# Side-chain changes in a nanobody designed against a Brevundimonas DUF3297 protein

The site on this DUF3297 family protein from Brevundimonas poses a problem of mixed chemistry. Small nonpolar side chains lie among exposed backbone groups and charges of both signs, spread over loops, a helix and neighbouring strands. A binder has to cover the nonpolar surface while satisfying the polar groups that it shields from water.

Target sequence: MSDTLPDRLSVDPSSPFHDGELLARGIGIRFKGEEKTNVEEYCISEGWVRLALGNRVDRKGKPLTVKLQGPVEAFIKAD

Starting nanobody (VHH) sequence: EVQLVESGGGVVQPGGSLRLSCVASRIIVSDRYMAWYRQTPGNQRDWLATIDSGGGTYYADSVKGRFTVSRDNAKNTVYLQMNSLRPEDTALYYCRDLFNSYWGQGTLVTVSS

Numbering is sequential along each chain and follows no antibody scheme. All structures and outcomes are computed, and none comes from an assay. Each mutant carries one change to the binder and is compared with the running best, initially the starting design.

Mutant 1. Y33L replaces a CDR1 tyrosine that lies against target Val11, Asp12, Pro13, Glu40 and Pro63. Once Y33L is introduced, the nanobody is predicted to become a much weaker binder. No reliable binding arrangement emerges. Leucine is nonpolar but shorter and branched, and probably cannot span a patch that the flat ring bridges.

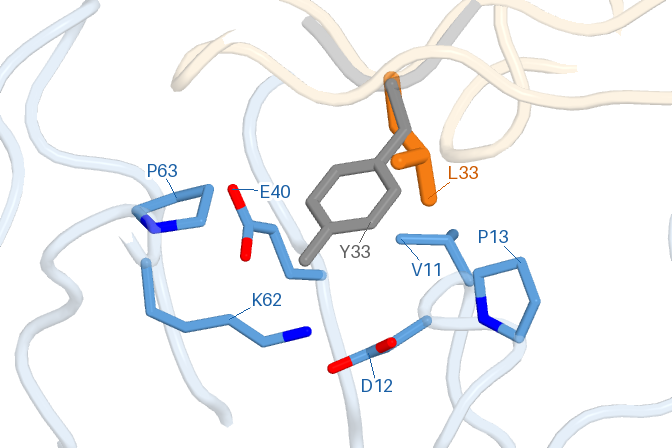
Y33L overlaid on the earlier design's pose near target Val11, Pro13, Glu40 and Pro63, with the old side chain gray, the new one orange and target residues blue. The close-ups each come from a single predicted structure, whose polar contacts are dashed; the text goes by what most predictions agree on, which may be fewer bonds.

Mutant 2. D31I changes a CDR1 aspartate that rests on Gly54 in a target loop. Predicted binding is greatly weakened relative to the running best. The mutant cannot be placed on the target with confidence. A branched hydrocarbon may suit this exposed stretch of backbone poorly, though the single original contact hardly explains so large a loss.

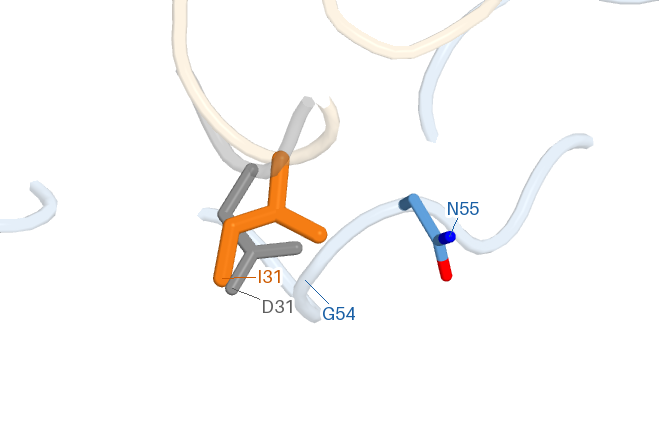
D31I overlaid on the earlier design's pose beside target Gly54 and Asn55.

Mutant 3. D31G removes the same side chain, which touches target Gly54, altogether. The prediction is that D31G leaves the binder holding the target far less tightly. Again the pose is uncertain. Glycine adds no bulk, so crowding cannot be the cause here; lost contact or a more flexible CDR1 could be.

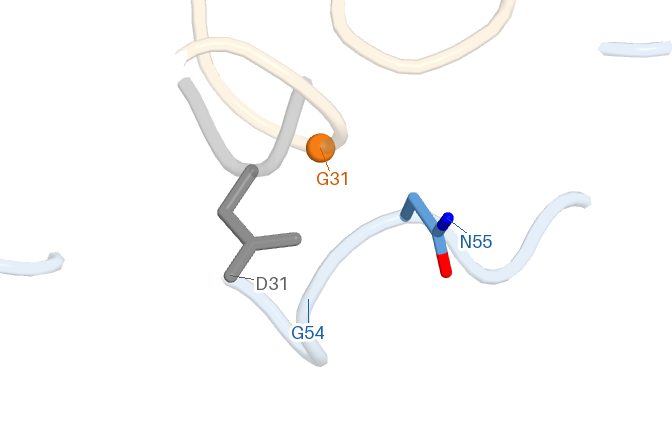
D31G overlaid on the earlier design's pose near target Gly54 and Asn55.

Mutant 4. D31N turns the carboxylate next to target Gly54 into a neutral amide of similar shape. With this change, computed affinity falls sharply. No dependable complex is obtained, and the contacts offer no explanation. In the starting design, at least, this position appears sensitive to even a conservative replacement.

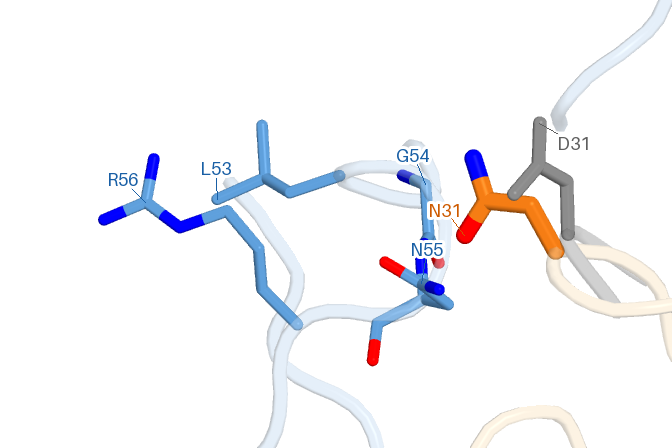
D31N overlaid on the earlier design's pose alongside target Leu53, Gly54, Asn55 and Arg56.

Mutant 5. S30L enlarges a CDR1 serine that only grazes target Asn55. The S30L variant is expected to be less able to bind the target. Leucine does settle against Asn55, but a hydrocarbon cannot hydrogen-bond to an amide and may hinder its access to water. Added contact is not necessarily useful contact.

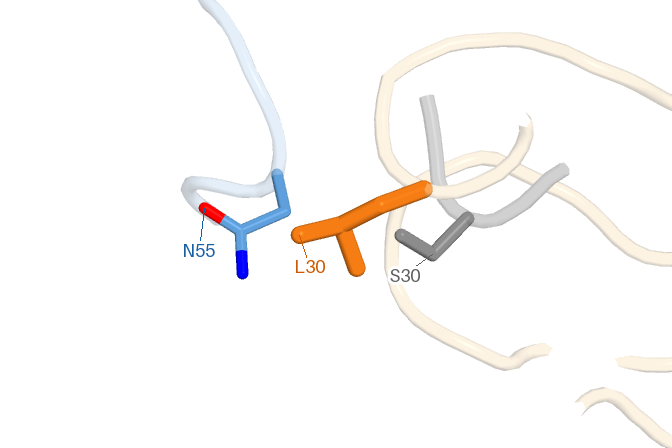
S30L beside target Asn55.

Mutant 6. D52G strips the side chain from a CDR2 aspartate that sits against target Pro63. The modelled complex is likely much looser than with the running best. It has no well-defined pose. Glycine presumably gives up the fit against the proline and may also loosen CDR2.

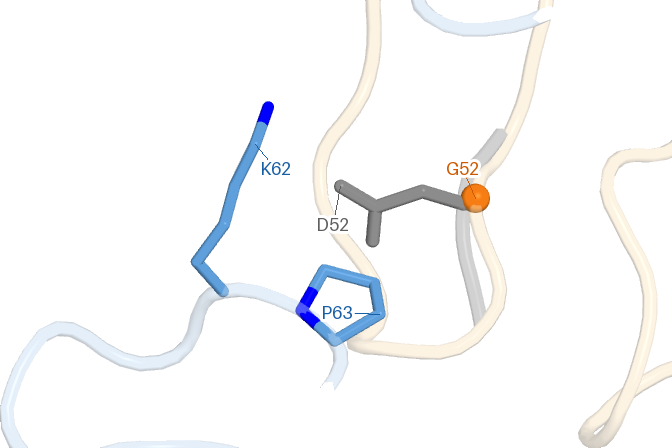
D52G overlaid on the earlier design's pose near target Lys62 and Pro63.

Mutant 7. R32L replaces a CDR1 arginine that hydrogen-bonds to the backbone of target Thr37. Once R32L is in place, the nanobody is predicted to be a far weaker binder. No convincing placement is found. Leucine has neither the reach nor the donor groups of arginine, so loss of the backbone bond is a plausible cause.

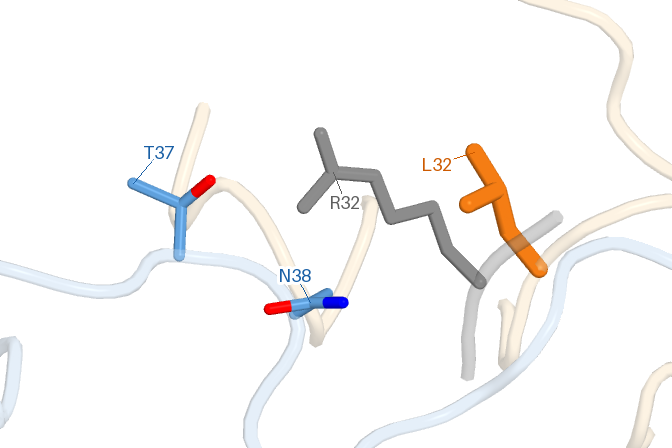
R32L near target Thr37 and Asn38.

Mutant 8. N100D puts a negative charge on a CDR3 residue that leans on target Thr37. Predicted binding improves relative to the running best. Asp100 only brushes target Lys77, but other contacts shift. Binder Tyr33 gains a hydrogen bond to target Glu40, and binder Phe99 leaves target Leu23 and Ile27 while gaining Asn38 and Ala52. Attraction toward the lysine may help reseat CDR3, although no salt bridge is seen. N100D is carried forward.

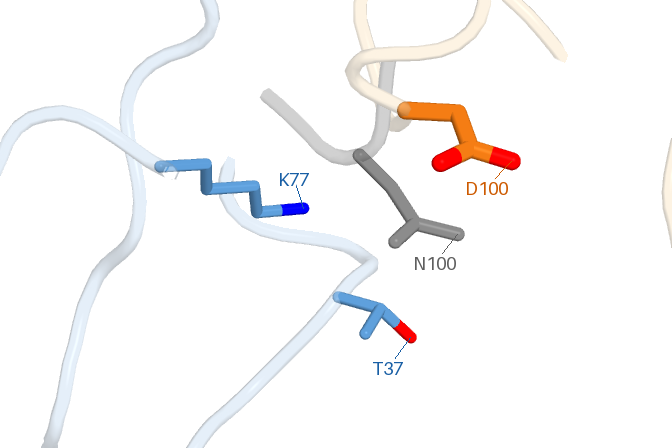
N100D with target Thr37 and Lys77.

Mutant 9. R96D reverses the charge of a CDR3 arginine that hydrogen-bonds to the backbone of Leu23 and Ala24 in the target helix. In the model, R96D probably leaves the binder attached much less tightly. Asp96 makes no lasting contact. Binder Tyr37 loses its hold on target Gly20, and binder Tyr33 trades its bond to target Glu40 for one to Asp12. A short carboxylate can neither donate to backbone carbonyls nor cover nonpolar side chains, which likely leaves the helix unsupported.

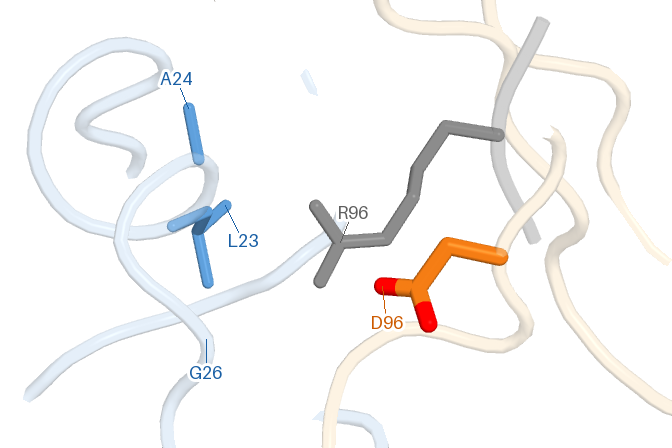
R96D facing target Leu23, Ala24 and Gly26.

Mutant 10. Y33K substitutes lysine for the tyrosine that covers target Val11, Asp12, Pro13 and Pro63 and now hydrogen-bonds to Glu40. The binder's predicted affinity drops steeply with this change. The pose becomes indeterminate. Lysine could in principle pair with either acidic residue, but its thin, flexible chain is probably a poor substitute for a ring against valine and prolines.

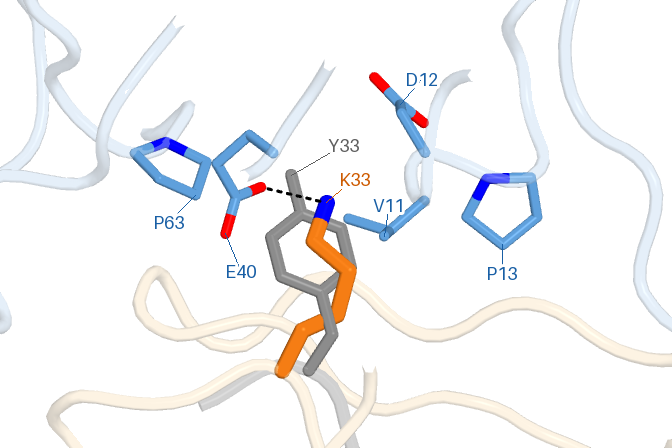
Y33K near target Val11, Asp12, Pro13, Glu40 and Pro63.

Mutant 11. G56N adds a side chain at a CDR2 position that has no stable contact with the target. The G56N variant is predicted to be better able to bind. Asn56 forms a hydrogen bond to the backbone of target Gly61, and the other contacts persist. A small amide seems well matched to this loop, where glycine leaves the main chain accessible. G56N joins N100D in the running best.

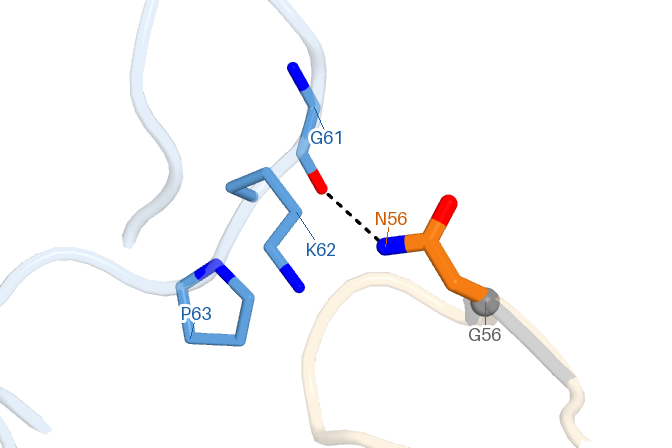
G56N beside target Gly61, Lys62 and Pro63.

Mutant 12. R96F places an aromatic ring where the CDR3 arginine touches target Ala24 and hydrogen-bonds to its backbone. The modelled complex is likely tighter than with the running best. Phe96 lies on target Leu23 and Ala24. Binder Leu98 also reaches Leu23, binder Phe99 gains target Thr37, and the backbone of binder Asp100 bonds to target Lys77, while binder Trp103 loses a bond to the Ala24 backbone. Covering the helix's nonpolar face apparently outweighs the lost hydrogen bonds; aspartate at this position offers neither benefit. R96F is kept.

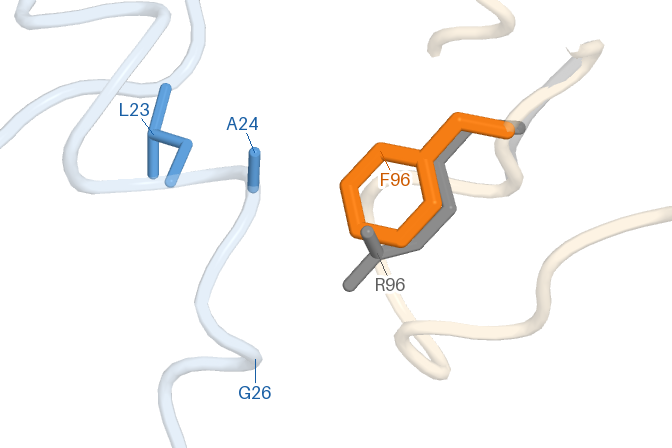
R96F facing target Leu23, Ala24 and Gly26.

Mutant 13. D52W installs the largest side chain in place of the CDR2 aspartate on target Pro63. Once D52W is introduced, the nanobody is expected to become a much weaker binder. Trp52 contacts target Lys62 and Pro63, but the hydrogen bonds from binder Asn56 to target Gly61 and from binder Tyr58 to Lys62 disappear, as does the contact of binder Phe99 with target Thr37. The indole probably wedges the loops apart. Together with D52G, this suggests that the space suits a compact side chain.

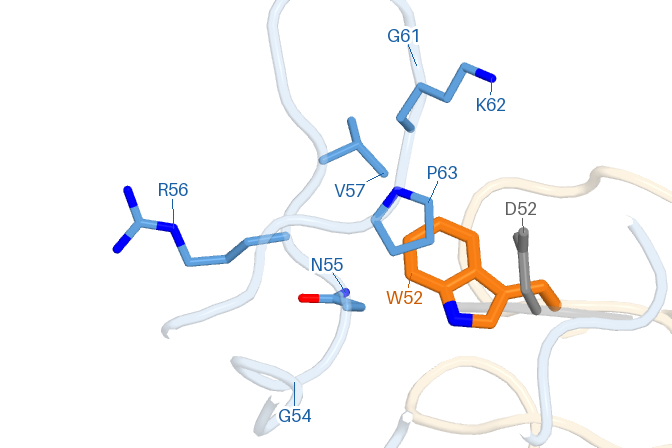
D52W beside the target loop, including Gly54, Val57, Gly61, Lys62 and Pro63.

Mutant 14. D31N returns, now alongside N100D, G56N and R96F, with the aspartate still resting on target Gly54. Predicted binding is essentially unchanged relative to the running best. Asn31 keeps the same contact, so the negative charge is not required in this setting. The contrast with mutant 4 may mean that an interface better anchored elsewhere tolerates a change that the starting design cannot. The running best retains Asp31.

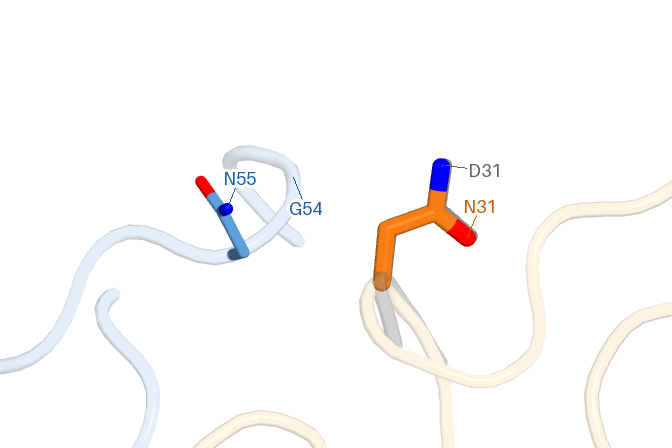
D31N next to target Gly54 and Asn55.

Mutant 15. F99W enlarges the CDR3 ring that contacts target Thr37, Asn38, Val39 and Ala52. By prediction, F99W leaves the binder holding the target about as tightly. Trp99 keeps those neighbours, adds target Val11 and Glu40, and bonds through its backbone to target Lys77. However, binder Asp100 loses its own backbone bond to Lys77, and binder Ser101 leaves target Gly26. The gains and losses seem to cancel, and Phe99 stays.

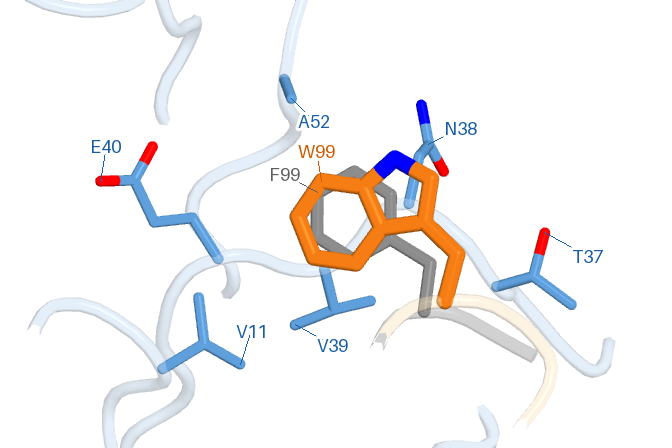
F99W among target Val11, Thr37, Asn38, Val39, Glu40 and Ala52.

Mutant 16. G54D adds a carboxylate to a binder CDR2 glycine that lightly touches target Val57, Gly61 and Pro63. With G54D, computed affinity falls by a wide margin. Asp54 meets target Lys62 and Pro63, and binder Ser53 moves onto Pro63 as binder Asp52 leaves it. Hydrogen bonds from binder Asn56 to target Gly61 and from binder Tyr33 to target Glu40 are lost. Glycine probably permits a close approach or a backbone turn that aspartate disturbs, despite the nearby positive charge.

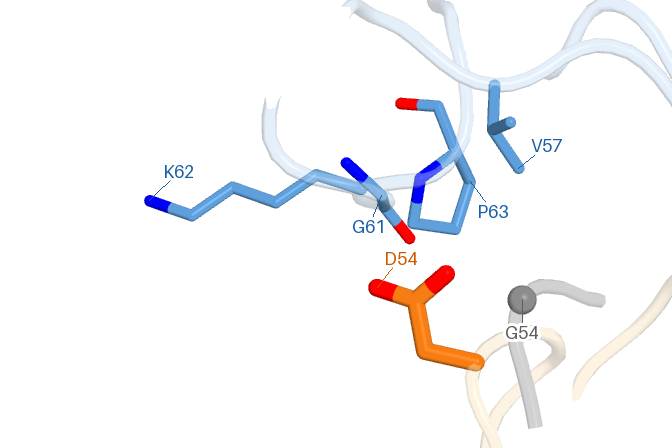
G54D near target Val57, Gly61, Lys62 and Pro63.

Mutant 17. Y33N puts a small amide in place of the tyrosine that bonds to target Glu40 and covers Val11, Asp12, Pro13 and Pro63. The Y33N variant is predicted to be far less able to bind. Asn33 preserves the hydrogen bond to Glu40 but none of the packing, and binder Phe99 loses target Thr37. The bond alone appears insufficient. As with leucine and lysine, the missing feature is probably the broad aromatic surface.

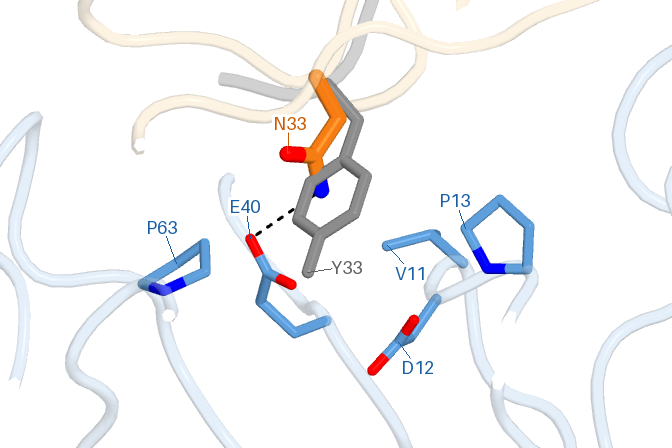
Y33N near target Val11, Asp12, Pro13, Glu40 and Pro63.

Mutant 18. F99L exchanges the CDR3 ring on target Thr37, Asn38, Val39 and Ala52 for a smaller aliphatic group. The modelled complex is likely about as tight as with the running best. Leu99 contacts target Val11, Asn38 and Glu40, while binder Asp31 and Asp100 gain hydrogen bonds to the backbone of target Asn55 and Asn38, respectively. With F99W, this suggests an adaptable patch that accepts several hydrophobic shapes. The change is not adopted.

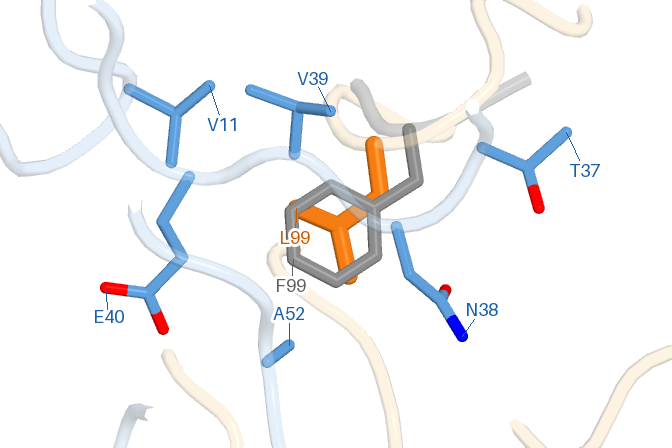
F99L among target Val11, Thr37, Asn38, Val39, Glu40 and Ala52.

The best design overall combines N100D, G56N and R96F. It is predicted to bind far better than the starting design, and its interface is modelled with confidence.

Final sequence: EVQLVESGGGVVQPGGSLRLSCVASRIIVSDRYMAWYRQTPGNQRDWLATIDSGGNTYYADSVKGRFTVSRDNAKNTVYLQMNSLRPEDTALYYCFDLFDSYWGQGTLVTVSS

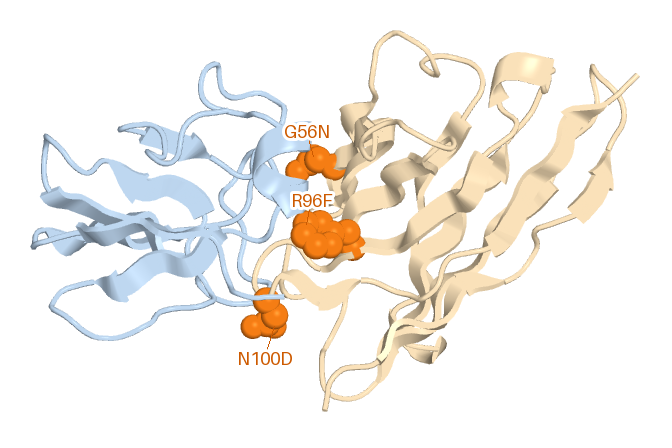
The final complex, with the target pale blue, the binder pale orange and the side chains that differ from the start as orange spheres.

For this target, the predictions favor aromatic cover on nonpolar surface and small polar groups along the loops. Binder Tyr33 spans target Val11, Pro13 and Pro63 while bonding to Glu40, and none of its tested replacements is tolerated. At binder position 96, phenylalanine is preferred against target Leu23 and Ala24, whereas position 99 accepts phenylalanine, tryptophan or leucine. Framework Tyr37, Trp47 and Trp103 and CDR2 Tyr58 complete the aromatic cover in the model, though they are not varied here.

Around the target loop from Gly61 to Pro63, the predictions favor a compact aspartate at binder position 52, glycine at 54 and an asparagine at 56 that can bond to the backbone. They also favor aspartate at 100, near target Lys77. Position 31 takes aspartate or, in the improved design, asparagine. The changes they disfavor are aliphatic residues at binder positions 30 to 32, glycine at 31 or 52, tryptophan at 52, aspartate at 54 or 96, and loss of the ring at 33.